The target is type III pantothenate kinase (coaX) from Pseudoalteromonas translucida.

Target sequence: MKLLIDVGNTSLKAKLWQNEQVQACDLNNLPWHAITHVIYACVGRSELLNAILAQAAFNSISCFEAKVTKTLGGLTCAYEHFNNLGIDRWLALIASFTLYPNKACIVVDAGTATTIDVLNCDGQHLGGWILPGLDLMTRSLTQNTQRVFDDENTPFTNQLGINTPNGLKNGALVATIGAINQAKPYLNDKNTQIIFAGGYGSLLQQQFKESIFDPMLVIKGLNYWYELDENSNKL

Starting antibody Fv, with its heavy (HC) and light (LC) chains each numbered sequentially: VH: EVQLVQSGAEVKKPGSSVKVSCKASGGTFSSYAISWVRQAPGQGLEWMGVIIPMFGTTNYAQKFQGRVTITADESTSTAYMELSSLRSEDTAVYYCARDYYDSSGYYLDYWGQGTLVTVSS VL: NFMLTQPHSVSESPGKTVTISCTRSSGSIASNYVQWYQQRPGSAPTTVIYEDNQRPSGVPDRFSGSIDSSSNSASLTISGLKTEDEADYYCQSYDSSNHYVVFGGGTKLTVL

Here is the predicted structure of the unmutated complex.
Amino acid sequence: MKLLIDVGNTSLKAKLWQNEQVQACDLNNLPWHAITHVIYACVGRSELLNAILAQAAFNSISCFEAKVTKTLGGLTCAYEHFNNLGIDRWLALIASFTLYPNKACIVVDAGTATTIDVLNCDGQHLGGWILPGLDLMTRSLTQNTQRVFDDENTPFTNQLGINTPNGLKNGALVATIGAINQAKPYLNDKNTQIIFAGGYGSLLQQQFKESIFDPMLVIKGLNYWYELDENSNKL
Amino acid sequence: EVQLVQSGAEVKKPGSSVKVSCKASGGTFSSYAISWVRQAPGQGLEWMGVIIPMFGTTNYAQKFQGRVTITADESTSTAYMELSSLRSEDTAVYYCARDYYDSSGYYLDYWGQGTLVTVSS
Amino acid sequence: NFMLTQPHSVSESPGKTVTISCTRSSGSIASNYVQWYQQRPGSAPTTVIYEDNQRPSGVPDRFSGSIDSSSNSASLTISGLKTEDEADYYCQSYDSSNHYVVFGGGTKLTVL
Repeated sequence: MKLLIDVGNTSLKAKLWQNEQVQACDLNNLPWHAITHVIYACVGRSELLNAILAQAAFNSISCFEAKVTKTLGGLTCAYEHFNNLGIDRWLALIASFTLYPNKACIVVDAGTATTIDVLNCDGQHLGGWILPGLDLMTRSLTQNTQRVFDDENTPFTNQLGINTPNGLKNGALVATIGAINQAKPYLNDKNTQIIFAGGYGSLLQQQFKESIFDPMLVIKGLNYWYELDENSNKL
Repeated sequence: EVQLVQSGAEVKKPGSSVKVSCKASGGTFSSYAISWVRQAPGQGLEWMGVIIPMFGTTNYAQKFQGRVTITADESTSTAYMELSSLRSEDTAVYYCARDYYDSSGYYLDYWGQGTLVTVSS
Repeated sequence: NFMLTQPHSVSESPGKTVTISCTRSSGSIASNYVQWYQQRPGSAPTTVIYEDNQRPSGVPDRFSGSIDSSSNSASLTISGLKTEDEADYYCQSYDSSNHYVVFGGGTKLTVL
């Protein structure tokens, strides 16, 4: 089985990969004798990651750090300076490309930022957008204006707001939906799959018929990155 | 800032044992890997072993296997090295050091001040 | 099991350049990262190079590390030598097969 680790700015997510499926794990009780590979992506350095990598070396387990490349298999990165693309966006593209072969994809990761990436059916990443996440949109207004206020009990909906909290939250959601809809003309493809990940991914998915929410998209991308990277399998 | 503070110098008789402590501060101790390295007078550095406290893992250099025991107490953020059956050639400065780790190897990024252990009759 | 061999001593004048070699006895020097440590008398070692050629914060850029696969060796190069560079220098690598930290024998640098 493989140990898959995604280290973000504020958290670390670790999962096991076996039988083509993501499985939960307990970092304090990892099955080291069954783990054959450690595959990770790291935006910052976690002290916890260092202990995991040290233990893997003690057990003679190979460790692999995912990196952005211009191409991988049939996937091509749109960025001229490809290492400026966030590794989480690249892994989401890899997973989307692998899970939905021959489909054009709009890949949306709704976290602290909302990222929207456009992938055509030939495996070409066409580029994308970075927006403030839903919470950051609302906080930017409450922190930078005197008359806009928030109510934590007010939900995000797609309705016109009739009070300030509704106007604030619903405006953030509608702006995000609008950005996602503006990605569709770039594809000229009736067979487009919209894929949502991240903490607000389920909320956004509910606004789009026939879209998919996959909270493990980046983690799956780590496994597929490893499988596609010829250097990781040298004998 | 990571700091490693070791116990004071010791004088021991041949055949006895010594236990040197290494108290860590400035980080999350459970995430450390701690190595012990000794240096006999006028000699080079000699790696003795490592502990990974989170997993309870130890590994010892072959020369010290059977004489060295490395332990850790997470509640006090302290690692210990115990060397038994002391001989005069065990006279050395004993260092603890934190292992820094990445995907292709590791190195020792913070060192304790050293503990002189003198073995004499 | 491999050994790292360093010259016992090197010397050079202030302002000049010195290179300290570290030769691996078996297996490739490129298999694992090489570190370099400086140790002044009575002090704990400090890192001057890690991961073959990287400098920790605060280490002057006149310190550099390199790898030569053809001689199966690593090198520490110190340019613009200063009297404060007089110290013992150790290379270090990792034996992945046996999970050991391996140090070179050390090199005494004298600045004349």

Every structure and outcome described here is a model's prediction, and none comes from an experiment.

## Step 1: HC T28M and S31W

These edits replace two small polar side chains in CDR-H1 with larger hydrophobic ones. The variant looks, in prediction, like neither a better nor a worse binder than the template, meaning the best design so far, here the starting one. Both fare poorly, and neither docks reliably enough for its contacts to be read. The edits are dropped.

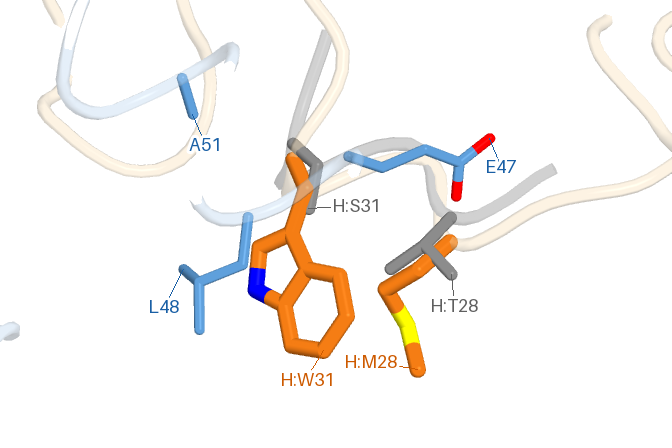
HC S31W and T28M are shown with target Glu47, Leu48 and Ala51, with old side chains in gray, new ones in orange and target residues in blue. Each close-up shows one of several predicted models, with close polar atoms joined by dashes; only those that persist from model to model count as bonds in the text.

## Step 2: HC M54F and Y101R, LC H99V

Per the model, these edits probably leave affinity as poor as before. They add a ring to CDR-H2, trade a ring for a positive charge in CDR-H3, and put a small hydrophobic residue in CDR-L3. No dependable binding mode emerges, and the template stays.

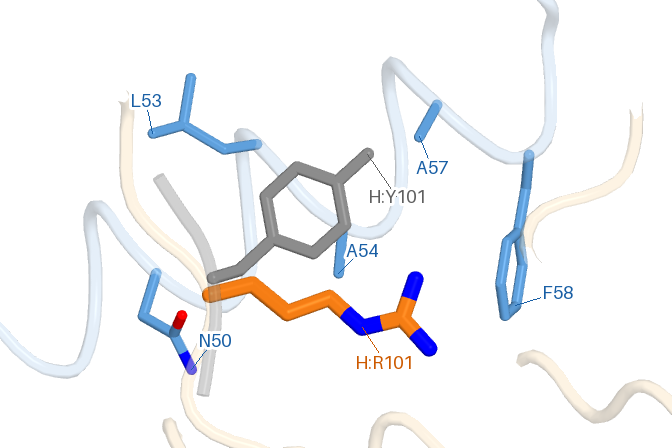
HC Y101R is shown with target Asn50, Leu53, Ala54, Ala57 and Phe58.

## Step 3: HC V50I, M54I and T58A

This variant is predicted to bind about as poorly as the template. All three edits are modest changes in CDR-H2: valine gains a carbon, flexible methionine becomes branched isoleucine, and threonine shrinks to alanine. The antibody still has no settled place on the target, and nothing is kept.

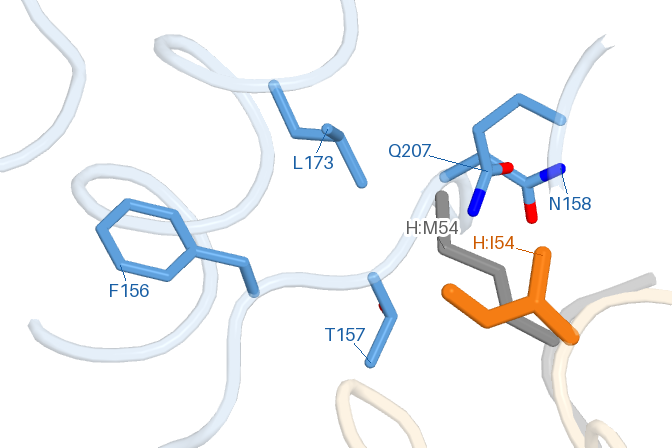
HC M54I is shown with target Phe156, Thr157, Asn158, Leu173 and Gln207, with the old binder laid onto the new pose.

## Step 4: HC M54I and T58A, LC H99W

The computed effect of these edits on binding is neutral. Pairing the two CDR-H2 edits with a large aromatic side chain in CDR-L3 leaves the docking uncertain, so the starting design remains the template.

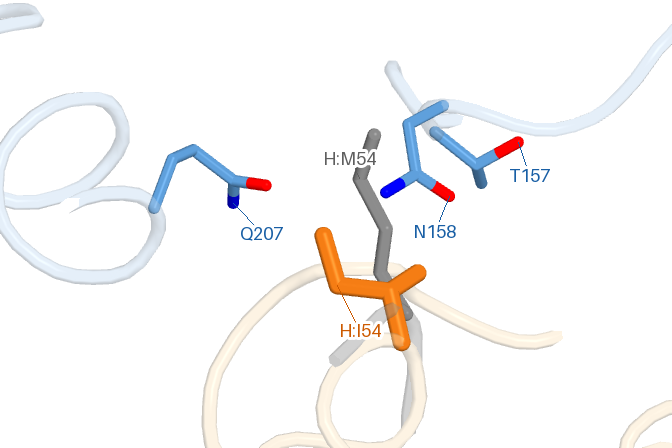
HC M54I is shown with target Thr157, Asn158 and Gln207, with the old binder overlaid on the new pose.

## Step 5: HC V50R, M54I and T58A

This combination comes out as favorable for predicted binding. It differs from step 3 only in having arginine instead of isoleucine at HC position 50, so in this background the long, charged side chain makes the difference. Contacts cannot say why, because the placement is still unreliable. All three edits enter the template.

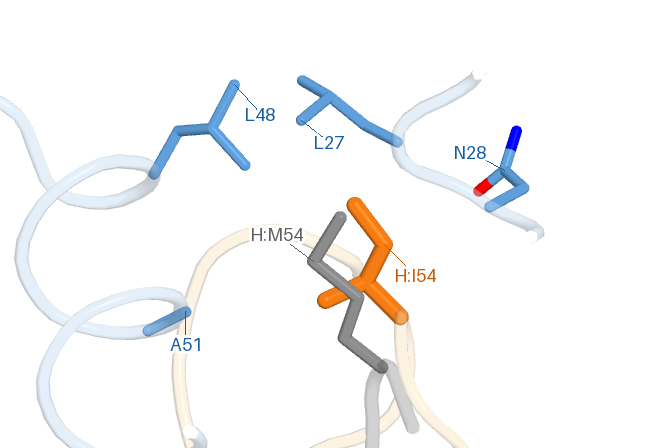
HC M54I is shown with target Leu27, Asn28, Leu48 and Ala51.

## Step 6: HC D99S and S103T

To the model, this variant looks like a worse binder than the template. CDR-H3 loses a negative charge and gains a methyl group, but with no trustworthy complex on either side, the decline cannot be traced to a contact or to one edit. Both are dropped.

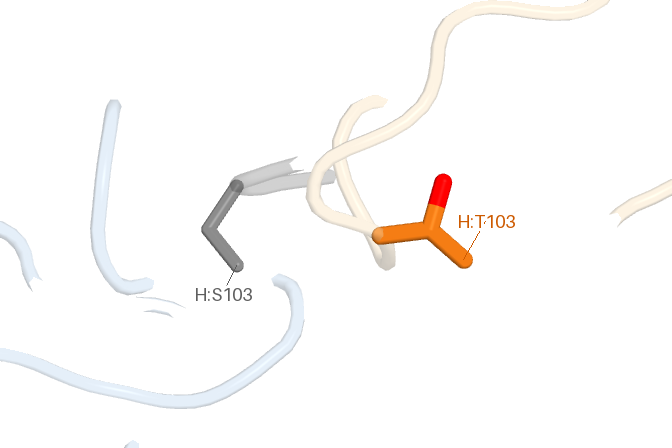
HC S103T is shown with the old binder laid onto the new pose and no target residue near enough to draw.

## Step 7: HC R50V, LC S31R and H99L

Per the model, these edits lower affinity for the target. Losing HC Arg50 is a plausible cause, given step 5, but CDR-L1 and CDR-L3 change too, and neither design docks convincingly. The template stays.

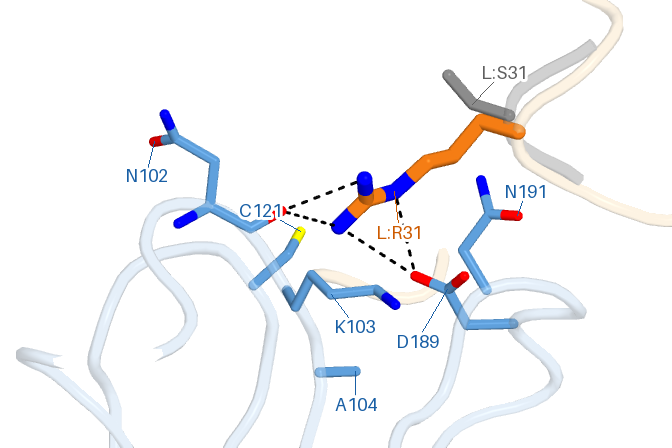
LC S31R is shown with target Asn102, Lys103, Ala104, Cys121, Asp189 and Asn191, with the old binder overlaid on the new pose.

## Step 8: HC S103R, Y106F and L108F

This CDR-H3 variant is predicted to bind far better than the template. A credible complex now appears, centered on a target helix. HC Arg103 hydrogen-bonds to target Asn50 and lies against Leu53, a pairing that suits arginine's polar tip and long aliphatic stem. HC Phe106 covers target Ala54, Ala57 and Phe58. Alanines leave a low, nonpolar surface on a helix, which plausibly favors a ring without tyrosine's hydroxyl.

HC Phe108 makes no consistent target contact, so any contribution is likely indirect. The edits arrive together, and none can take sole credit. All three are carried forward.

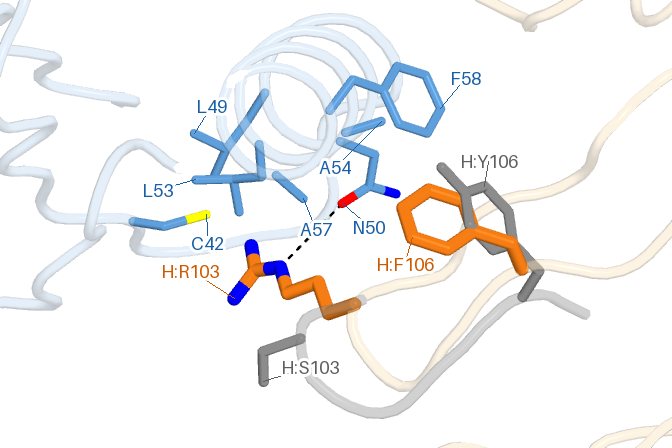
HC S103R and Y106F are shown with target residues including Asn50, Leu53, Ala54, Ala57 and Phe58.

## Step 9: HC R50V, R103W and F106Y

The modelled effect on binding is a large reduction. In the template, HC Arg50 rests on target Phe58, HC Arg103 engages target Asn50 and Leu53, and HC Phe106 covers the nonpolar patch. The variant loses its defined binding mode altogether. Rigid tryptophan may be a poor substitute for flexible arginine, and a hydroxyl may be costly to bury on the patch, but this step cannot separate the causes. The edits are discarded.

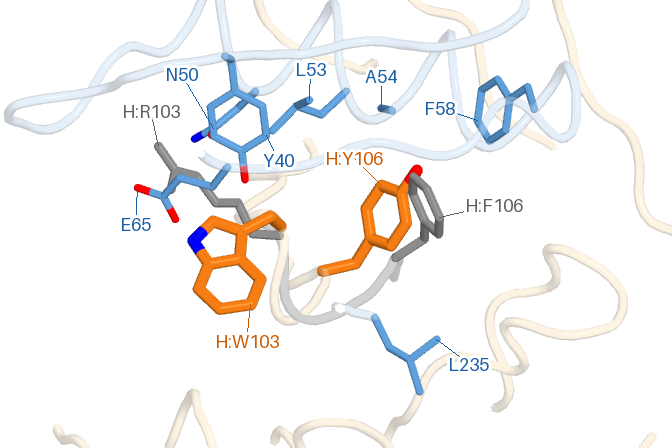
HC R103W and F106Y are shown with target residues including Asn50, Leu53, Ala54 and Phe58.

## Step 10: HC R50V, D99G and D102S

This set comes out as roughly neutral for predicted binding. HC Val50 meets target Phe58 as arginine does, so that contact does not require a charge. In CDR-H3, position 99 has no stable target contact before or after, and Ser102 only grazes target Asn50.

Elsewhere, HC Asn59 gains contact with target Phe58, and HC Tyr101 reaches target Ala57 and makes a backbone hydrogen bond to Asn50. Meanwhile HC Thr28 and Tyr32 lose their hydrogen bonds to target Glu47, and Tyr32 also loses its packing there. Gains and losses may cancel, and the template is retained.

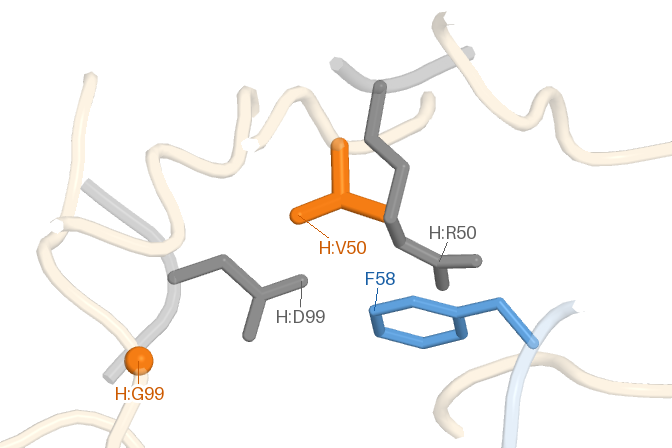
HC R50V and D99G are shown with target Phe58.

## Step 11: HC D99G and D102N

In the model this variant looks like a worse binder than the template, though with some doubt. Neither aspartate holds the target steadily, nor does HC Gly99, and HC Asn102 merely brushes target Asn50.

HC Ser31 gains contact with target Leu48, and HC Ile54 with target Leu27 and Asn28. However, both hydrogen bonds to target Glu47 disappear again, and HC Ala33 leaves target Phe58. Residues with little direct contact may thus influence how the other loops sit. Neither edit is kept.

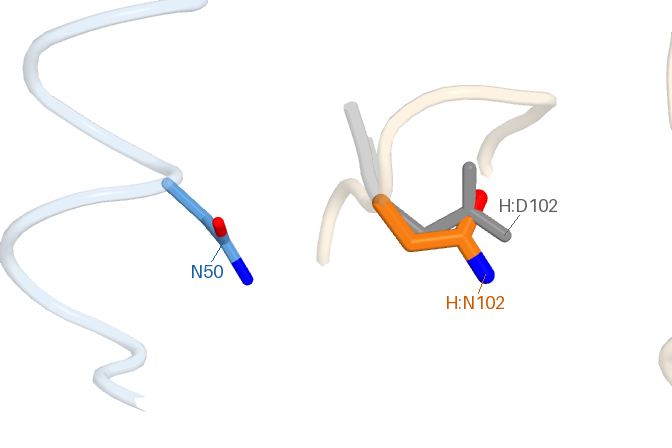
HC D102N is shown with target Asn50.

## Step 12: HC I54N

Per the model, this single CDR-H2 edit sharply lowers affinity. HC Ile54 makes a backbone hydrogen bond to target Asn28, whereas the variant has no reliable placement. Asparagine offers the same backbone, so that bond alone does not explain the loss. Perhaps a nonpolar side chain helps seat the loop, while a polar amide prefers water. The template keeps isoleucine.

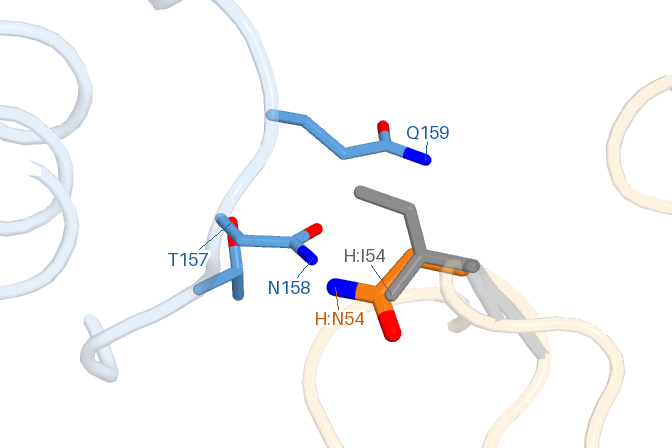
HC I54N is shown with target Thr157, Asn158 and Gln159, with the old binder laid onto the new pose.

## Step 13: HC S31T

The S31T variant is predicted to bind the target better. In CDR-H1, Ser31 only skims target Glu47 and Ala51, whereas Thr31 packs against both and against Leu48. Threonine keeps the hydroxyl and adds a methyl group, which likely fills a small gap beside the helix. LC His99 also gains contact with target Ser60. The edit joins the template.

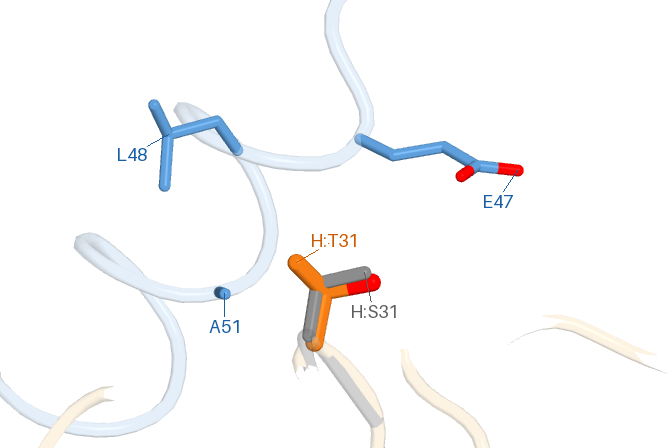
HC S31T is shown with target Glu47, Leu48 and Ala51.

## Step 14: HC T31S, R50V and F106Y

The computed effect on binding is a large reduction. In the template, HC Thr31 holds one end of the helix, while HC Arg50 and Phe106 meet target Phe58 at the other. The variant no longer docks with confidence.

Serine at HC 31 allows a defined complex in step 8, as does valine at HC 50 in step 10. Suspicion therefore falls on F106Y, shared with step 9, whose hydroxyl may lack a partner on the nonpolar patch. It is never tested alone, so this remains an inference. The template stays.

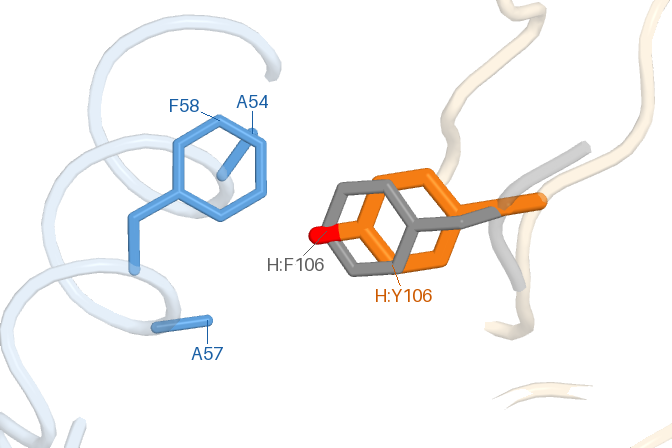
HC F106Y is shown with target Ala54, Ala57 and Phe58.

## What the target wants

The best design is the template from step 13, carrying HC S31T, V50R, M54I, T58A, S103R, Y106F and L108F. It is predicted to bind far better than the start, with moderate confidence in its interface.

Final sequence: VH: EVQLVQSGAEVKKPGSSVKVSCKASGGTFSTYAISWVRQAPGQGLEWMGRIIPIFGTANYAQKFQGRVTITADESTSTAYMELSSLRSEDTAVYYCARDYYDRSGFYFDYWGQGTLVTVSS VL: NFMLTQPHSVSESPGKTVTISCTRSSGSIASNYVQWYQQRPGSAPTTVIYEDNQRPSGVPDRFSGSIDSSSNSASLTISGLKTEDEADYYCQSYDSSNHYVVFGGGTKLTVL

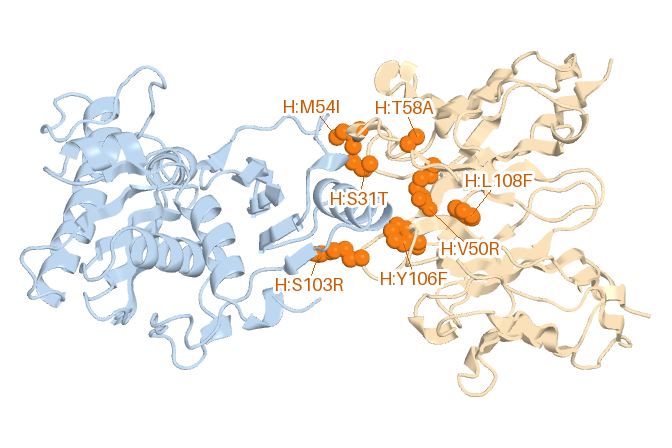
The final complex is shown with the target in pale blue, the binder in pale orange and side chains that differ from the start as orange spheres.

The predictions favor a largely hydrophobic grip on the target helix from Glu47 to Asn59. Target Phe58 is a hub, contacted by HC Ala33, Arg50, Ile52 and Phe106 and by LC His99. HC Ile52 also lies along target Ala51, Ala54 and Gln55, and HC Phe55 spans from the helix to target Leu30 and Trp32. HC Tyr101 and Arg103 press against target Asn50 and Leu53, the arginine now without its hydrogen bond.

Polar anchors surround this core. Hydrogen bonds link HC Thr28 and Tyr32 to target Glu47, the HC Ile54 backbone to target Asn28, HC Asn59 to target Gln55 and Asn59, and LC His99 to target Ser60 and the Ala57 backbone.

The clearest predicted preferences, from single edits, are threonine over serine at HC 31 and nonpolar isoleucine over asparagine at HC 54. Grouped edits point to a plain aromatic ring at HC 106 and a long, polar-tipped side chain at HC 103. Arginine helps early at HC 50, though valine can make the same contact. The predictions argue against asparagine at HC 54 and, less firmly, against a hydroxyl at HC 106 or CDR-H3 changes that give up the target Glu47 hydrogen bonds without enough in return.